The target is Ribonuclease 3 from Eubacteriales, possibly a single domain of it.

Target sequence: MEFLGDSVLGIVISDYLFNEEANLPEGELTKLRANIVCEDSLSEVANDINLGIHMLLGRGEEATGGRHRTSILADAFEAVIAAIYLDGGFESARQFILHHMENIIYDSRKGNIFRDYKTHLQEVLQGNGENNIWYRLIEEKGPDHNKRFVMEVGINDDVLGIGEGKSKKEAEQLAAKIALKKKLWEK

Starting minibinder sequence: QRGREFLMEFVEDLVVLAKYMVKRGEVRKAIEFVIKYAQLIAKYSPELAEELVESLEEILEEHRRQ

The predicted pose of the binder on its target:
Amino acid sequence: MEFLGDSVLGIVISDYLFNEEANLPEGELTKLRANIVCEDSLSEVANDINLGIHMLLGRGEEATGGRHRTSILADAFEAVIAAIYLDGGFESARQFILHHMENIIYDSRKGNIFRDYKTHLQEVLQGNGENNIWYRLIEEKGPDHNKRFVMEVGINDDVLGIGEGKSKKEAEQLAAKIALKKKLWEK
Amino acid sequence: QRGREFLMEFVEDLVVLAKYMVKRGEVRKAIEFVIKYAQLIAKYSPELAEELVESLEEILEEHRRQ
């Protein structure tokens, strides 16, 4: 079941990315696909659609390891995909996958776009002989189910940029974007 | 720069599903499915599209022996 579900999932995501990100280099498509279909992503979706598995695993899982729970949930999602494919065919499975993974796909594609800002900022600063780039969390706000993170980026004692996002990584990328704009304008 | 890694993974998944379809007796569906994606893949890698079609042919030959 999980091998069938894994293959169906892989085809659906590969086909989607191939059509929606046609201009990305193949290596970037590989990374994006891997991020979308990884166990952490699948376990997140499994939690969203099957609270019974979540409740059952939660009673003793803290004592035995969160990684084992993640793997079980990921396998469960793939098994659900396989079941939908066997019941309704490939298109039914495709619609199910794209519907329930919509947010993960969006976040992964957005994170790929923002990847370049941190890297580009580092390249610009290293070109000036500056290697002590730091990122710092300055605020975490919002309710537990909708957290927002505020990150700073700086060098030595200087703050270069501030960014806010729904993850620390997104906030870092936006902080780097601001810092990069500042450096380009001052130059 | 990465080579054909994305398309290779795509082909591998297609082969697994085609094998399953044929095992269930859904031979016509497997052929139509593989041809659809082989045509798509051939626009970018004729070699991998050929590999996909050859894998289907092997799957069909194994099925006929049973």
């Amino acid at each position: 079941m999980e091998f069938l579900g894994d293959s169906v999932l892989g085809i659906v995501i590969s086909d989607y990315l191939f059509n929606e990100e046609a201009n990305l280099p193949e290596g970037e498509l590989t990374k994006l696909r891997a991020n979308i279909v990884c166990e952490d992503s699948l376990s997140e979706v499994a939690n969203d659609i099957n609270l019974g598995i979540h409740m059952l695993l939660g009673r003793g899982e803290e004592a035995t390891g969160g990684r084992h729970r993640t793997s079980i949930l990921a396998d469960a999602f793939e098994a659900v995909i396989a079941a939908i494919y066997l019941d309704g065919g490939f298109e039914s499975a495709r619609q199910f996958i794209l519907h329930h993974m919509e947010n993960i796909i969006y976040d992964s594609r957005k994170g790929n776009i923002f990847r370049d800002y941190k890297t580009h900022l580092q390249e610009v600063l290293q070109g000036n002989g500056e290697n002590n780039i730091w990122y710092r969390l300055i605020e975490e706000k919002g309710p537990d189910h909708n957290k927002r993170f505020v990150m700073e980026v700086g060098i030595n004692d200087d703050v270069l940029g501030i960014g806010e996002g729904k993850s620390k990584k997104e906030a870092e990328q936006l902080a780097a974007k601001i810092a990069l704009k500042k450096k380009l304008w001052e130059k | 720069q990465r080579g054909r890694e994305f398309l290779m993974e795509f082909v591998e998944d297609l082969v697994v599903l085609a094998k399953y379809m044929v095992k269930r007796g859904e031979v016509r569906k497997a052929i139509e499915f593989v041809i659809k994606y082989a045509q798509l893949i051939a626009k970018y890698s004729p070699e991998l599209a050929e590999e996909l079609v050859e894998s289907l042919e092997e799957i069909l030959e194994e099925h006929r022996r049973q």

All structures and binding effects described here are computed, and none has been measured.

## Position 6

What does F6R do to a first-helix phenylalanine whose ring lies among the target's S14, L17, F18, L29 and R33, and whose backbone hydrogen-bonds to target T30?

Predicted affinity decreases sharply, and the starting design is kept. The mutant cannot be placed reliably on the target. Arginine probably suits this site poorly because it brings a positive charge into largely hydrophobic surroundings, next to the target's own positive R33.

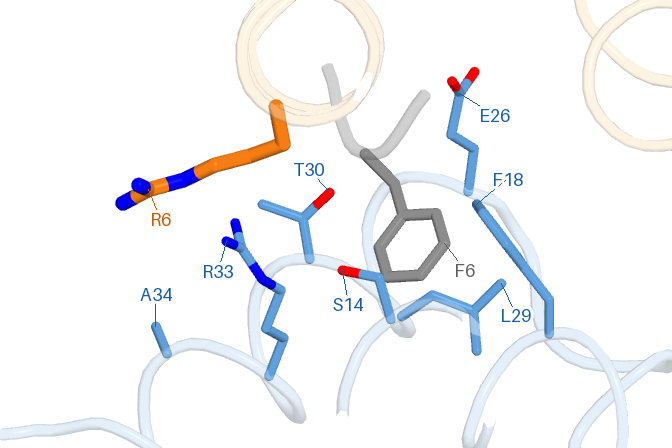
F6R, with the old side chain in gray, the new one in orange, and target residues including S14, F18, L29 and R33 in blue. The close-ups each come from a single predicted structure, whose polar contacts are dashed; the text follows the consensus of the predictions, so the two can differ.

## Position 20

Binder Y20 rests against the target's L4 and L86. What happens when Y20F removes its hydroxyl?

Predicted affinity increases, making this mutant the best design so far. F20 keeps both leucine contacts and also reaches target Y85. A plain aromatic ring likely fits this nonpolar patch better than one with a hydroxyl, which needs water or a hydrogen-bond partner.

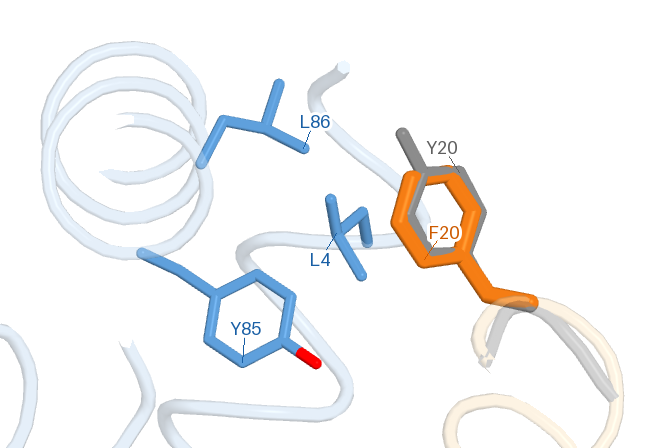
Y20F beside target L4, Y85 and L86.

## Position 5

Does it matter if E5K reverses the charge of a binder residue that leans on target T30?

Predicted affinity stays about the same, so the mutation is not adopted. Lysine touches T30 just as glutamate does, which suggests that this contact depends little on the sign of the charge.

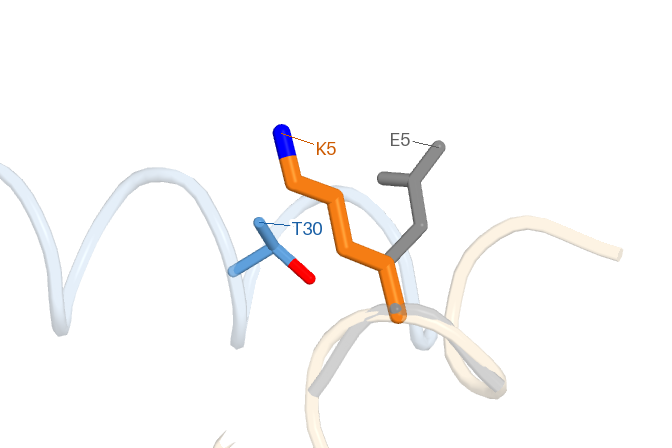
E5K next to target T30.

## Position 10

The ring of binder F10 lies across target I11, S14 and D15. How does the smaller side chain of F10L fare?

There is little change in predicted affinity, and F10 stays. Leucine holds on to I11 and S14 but no longer reaches D15. A medium-sized hydrophobic side chain appears to be enough here.

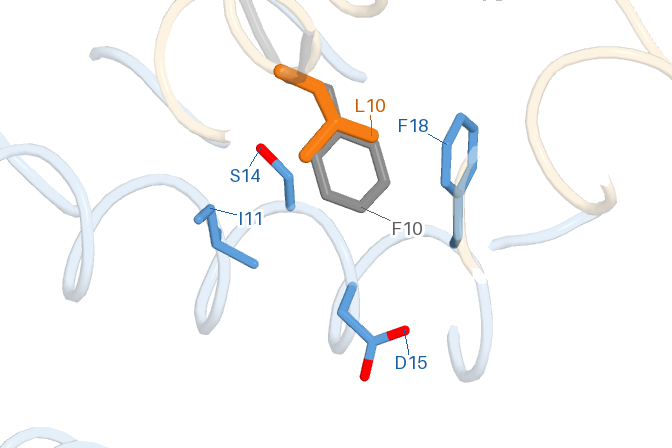
F10L with target I11, S14, D15 and F18.

## Positions 5 and 16

What comes of E5K/V16G, which alters the binder residue touching target T30 and removes a side chain that meets target S7?

Predicted affinity holds roughly level, and neither mutation is carried forward. K5 still touches T30, while G16 has no lasting contact with the target. Since E5K alone is also neutral, the valine's contact with S7 seems to contribute little.

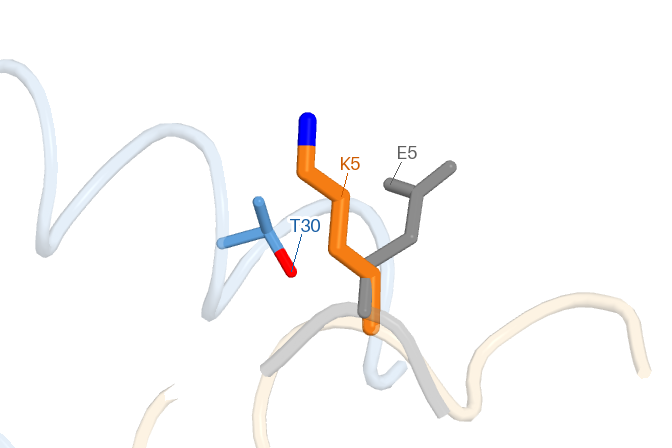
The E5K mutation of this pair, with target T30.

## Position 62

Binder E62, in the third helix, makes no steady contact with the target. What is the effect of shortening it with E62D?

The mutation leaves predicted affinity essentially unchanged and is set aside. Aspartate makes no steady contact either, and a swap that keeps the charge outside the interface would be expected to matter little.

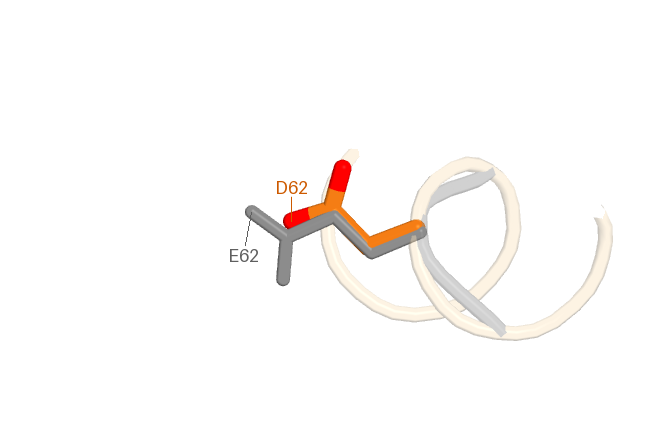
E62D, with the old binder laid onto the new pose and no target residue near enough to draw.

## Positions 5 and 7

Binder E5 touches target T30, and binder L7 touches target F18. What does E5K/L7F bring?

Predicted affinity increases, and both mutations enter the best design so far. F7 contacts target E26 as well as F18, and K5 keeps T30 while forming a backbone hydrogen bond to E26. The neighbouring binder F6 trades its contact with F18 for contacts with E26 and T30. Because E5K alone is neutral, the larger ring at position 7 is the likelier cause, though the two mutations may act together.

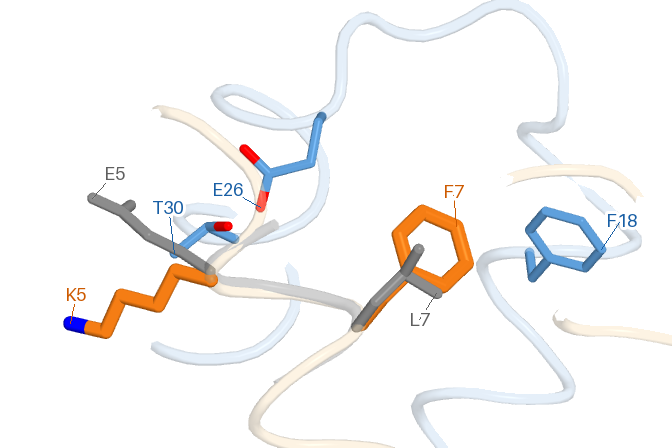
E5K/L7F with target F18, E26 and T30.

## Positions 13 and 37

Binder D13 sits against target S7, G10 and I11 and forms a salt bridge with R33, while Y37 in the binder's second helix meets target I11 and D15. How does the design respond to D13Q/Y37L?

A large decrease in predicted affinity follows, and both mutations are dropped. No dependable bound arrangement emerges. Neutral glutamine cannot form the salt bridge, and leucine has less reach than tyrosine, so either change or both could be responsible.

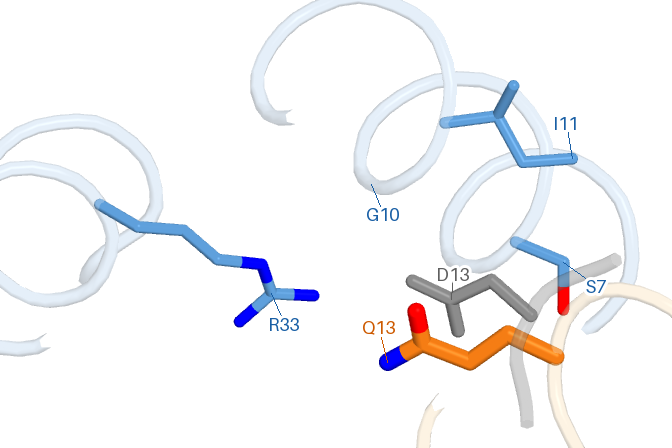
D13Q, with the mutant laid onto the earlier design's pose, near target S7, G10, I11 and R33.

## Positions 6, 9 and 24

Binder F6 now contacts target S14, L17, E26, L29, T30 and R33. Binder E9 forms a salt bridge with R33, and binder R24 grazes target L86. What happens with F6L/E9K/R24N?

Predicted affinity decreases steeply, so the best design so far stands. L6 touches target F18, L29, T30 and R33 but loses S14, L17 and E26. K9 puts a positive charge beside R33, N24 has no steady contact, and binder K5 loses its backbone hydrogen bond to E26. A less well filled hydrophobic site and charge repulsion are both plausible causes, but this mutant cannot separate them.

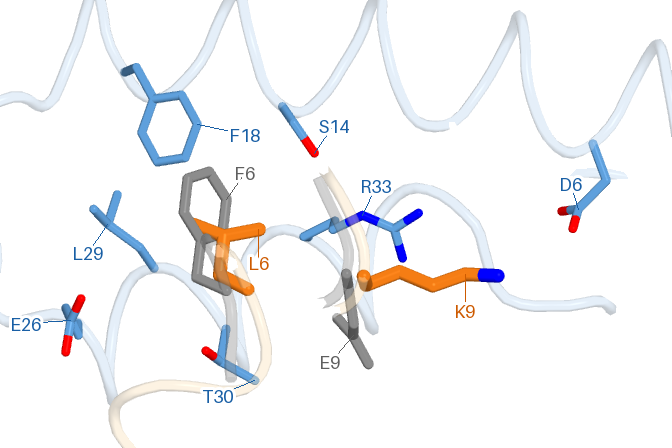
F6L/E9K among target residues including S14, F18, L29, T30 and R33.

## Position 3

G3, in the loop before the binder's first helix, only brushes target E26. What if G3F gives it a ring?

Predicted affinity decreases, and glycine is retained. F3 reaches target F18, E26 and L29. Meanwhile binder F6 regains F18 but loses target L17 and E26, along with its backbone hydrogen bond to T30. In this design the new ring may disturb F6 at a cost that outweighs its own contacts.

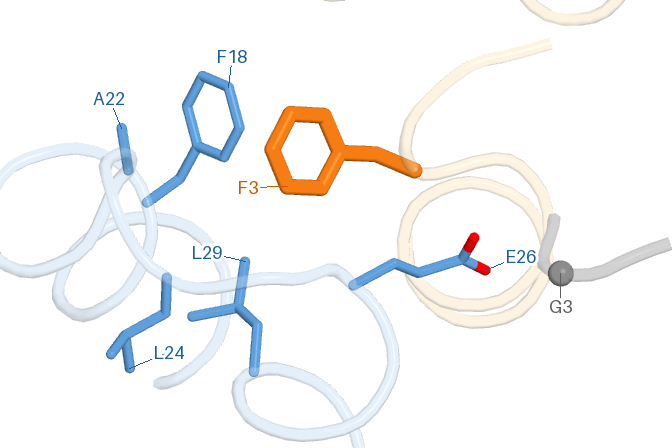
G3F, with the old binder laid onto the new pose, beside target F18, A22, L24, E26 and L29.

## Position 9

What is the result of E9W, which replaces a binder glutamate salt-bridged to target R33 with a large aromatic side chain?

The result is an increase in predicted affinity, and this mutant becomes the best design so far. W9 lies against target T30 and R33, and binder F7 gains a backbone hydrogen bond to target E26. Broad contact with the arginine apparently more than replaces the salt bridge, perhaps because binder D13 still supplies a negative partner.

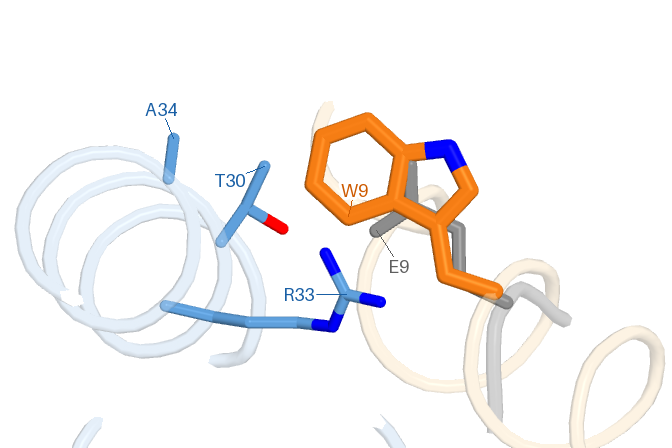
E9W with target T30, R33 and A34.

## Positions 3, 9 and 10

Binder G3 skims target E26, G27 and T30, W9 covers target T30 and R33, and F10 meets target I11, S14 and D15. How does G3F/W9L/F10L compare?

Predicted affinity increases, and all three mutations are carried forward. F3 contacts target F18, E26 and L29, L9 keeps R33, and L10 keeps I11 and S14. Binder R4 gains a backbone hydrogen bond to E26 and binder Y37 a hydrogen bond to D15, while binder F6 loses target L17 and T30.

On earlier designs, G3F alone is unfavorable and F10L alone is neutral. The smaller residues at 9 and 10 may let the helix settle in a way that accommodates F3, but no single mutation can be given the credit.

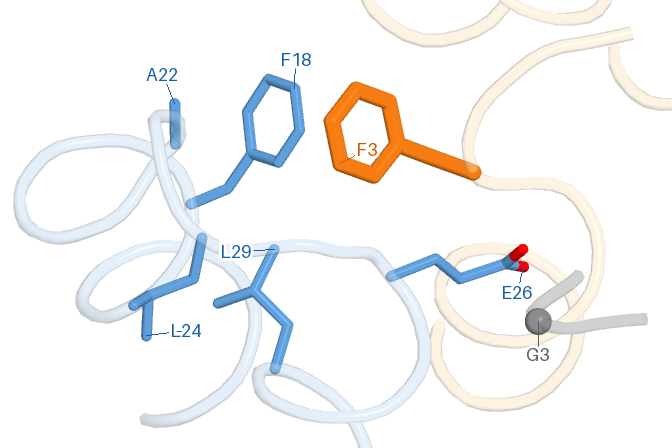
The G3F mutation of this trio, with the old binder laid onto the new pose, near target F18, E26 and L29.

## Positions 3 and 6

Binder F3 and F6 both touch target F18 and L29, with F3 also against E26 and F6 against S14 and R33. What follows when F3H/F6Q makes both more polar?

Predicted affinity decreases greatly, and the phenylalanines stay. The mutant has no well-defined placement on the target. Loss of hydrophobic cover over F18 and L29 is a likely reason and agrees with F6R, although the share of each mutation is unknown.

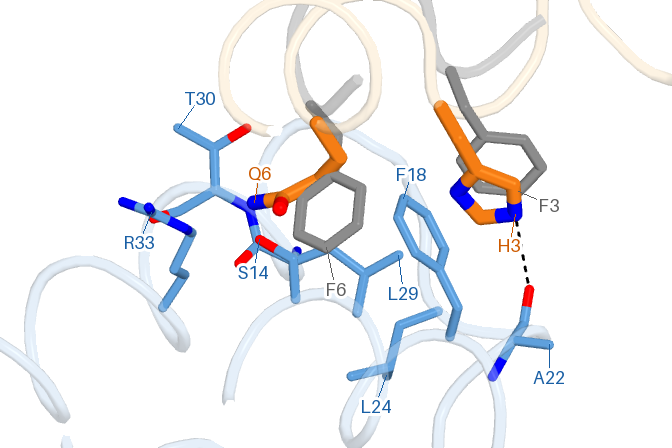
F3H/F6Q among target residues including S14, F18, L29 and R33.

## Position 13

Binder D13 lies against target S7, G10 and I11, pairing with R33 close to the target's negative D6. What difference does the extra methylene of D13E make?

Predicted affinity decreases, so aspartate remains. E13 keeps the salt bridge and the contacts with S7, G10 and I11, and even adds a hydrogen bond to the I11 backbone. These contacts do not explain the decrease, though the longer side chain may be harder to fit so near the target helix.

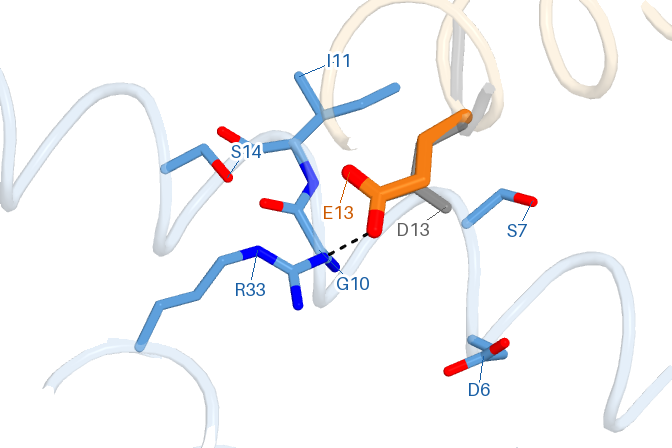
D13E with target D6, S7, G10, I11, S14 and R33.

## Positions 3 and 9

With binder F3 against target F18, E26 and L29, and binder L9 against target R33, what does F3L/L9E do?

It produces a large decrease in predicted affinity and is discarded. L3 touches the same three residues and E9 restores the salt bridge to R33, but binder F6 loses its backbone hydrogen bond to E26. Leucine may cover the patch less fully than a ring, and position 9 may prefer a nonpolar side chain, as E9W suggests. Neither effect is isolated here.

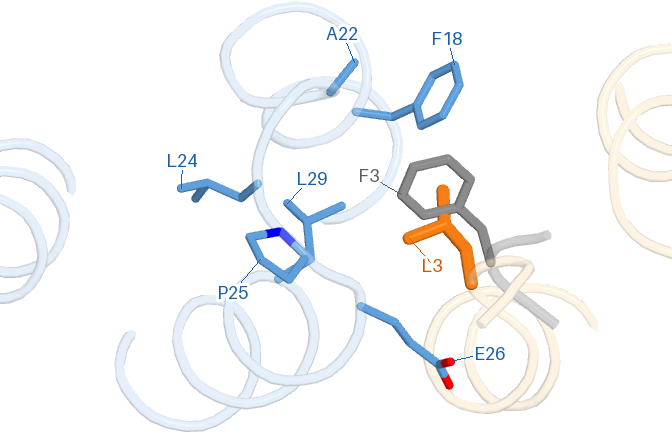
F3L near target residues including F18, E26 and L29.

## Positions 7 and 10

Binder F7 rests on target F18, and binder L10 on target I11 and S14. Where does F7T/L10E leave the design?

Predicted affinity decreases sharply, and neither mutation is kept. The modelled complex is too uncertain for its contacts to be read. Threonine offers F18 less surface and favors helices less, while glutamate would put a charge against I11 and near target D15. Either could account for the loss.

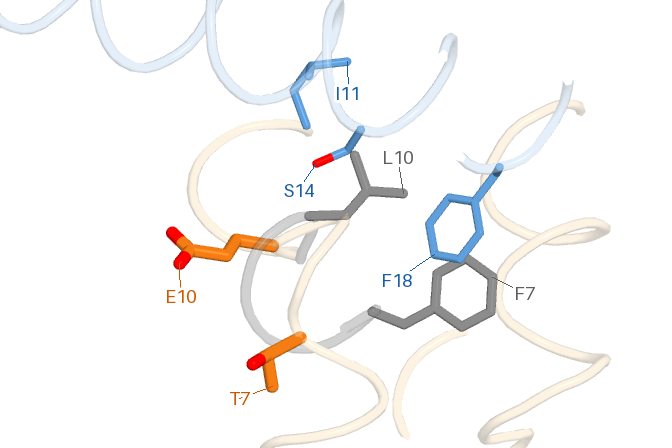
F7T/L10E with target I11, S14 and F18.

## A hydroxyl at position 3

What changes when F3Y adds a hydroxyl to the binder ring that touches target F18, E26 and L29?

Predicted affinity hardly moves, and F3 is retained. Y3 keeps those contacts and adds a hydrogen bond to the backbone of target A22. That bond may do no more than repay the cost of taking the hydroxyl out of water.

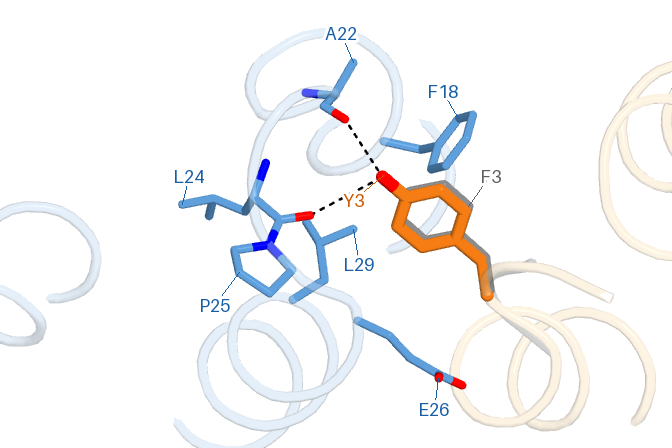
F3Y with target residues including F18, A22, E26 and L29.

## The resulting design

The best design overall is the one reached with G3F/W9L/F10L. It differs from the start by G3F/E5K/L7F/E9L/F10L/Y20F, its predicted affinity is far higher, and its interface is modelled with confidence.

Final sequence: QRFRKFFMLLVEDLVVLAKFMVKRGEVRKAIEFVIKYAQLIAKYSPELAEELVESLEEILEEHRRQ

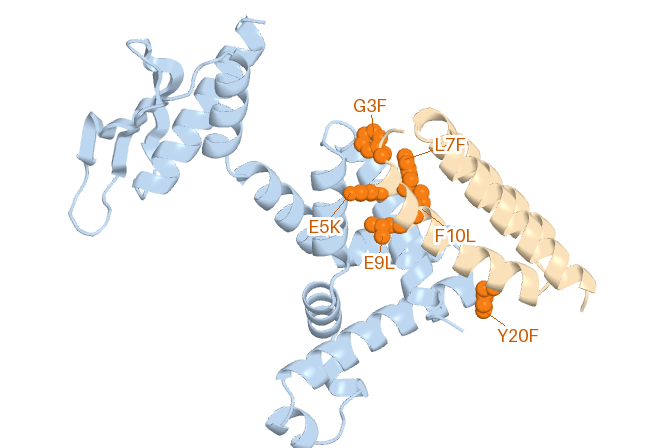
The whole final complex, with the target in pale blue, the binder in pale orange, and side chains that differ from the start as orange spheres.

## What does this target want from a binder?

The predictions favor a largely hydrophobic helix face, with aromatic rings at binder positions 3, 6 and 7 gathered around target F18 and nearby L29. Every mutant that replaces F6 does far worse. Position 3 accepts phenylalanine or tyrosine, though the ring is part of an improvement only alongside leucines at 9 and 10. The start of the helix also makes backbone hydrogen bonds to target E26.

In the middle of the helix, the favored partners for target R33 are a short aspartate at binder position 13 and a nonpolar side chain at 9. Leucine at 10 is enough to cover target I11. At the far end, phenylalanine is preferred over tyrosine at binder position 20, against target L4, Y85 and L86. The binder's L14, L17, F33 and Y37 also surround target I11, and its L40 and Y44 meet target F18, although none of these is tested alone. Binder positions 5, 16 and 62 tolerate the changes tried.

The predictions argue against polar or charged residues at binder positions 6, 7 and 10, a positive charge facing target R33, and lengthening or neutralizing binder D13, with much of this evidence coming from combined mutations. An added hydrogen bond or salt bridge does not by itself mean higher predicted affinity, and a mutation is best judged together with its neighbours.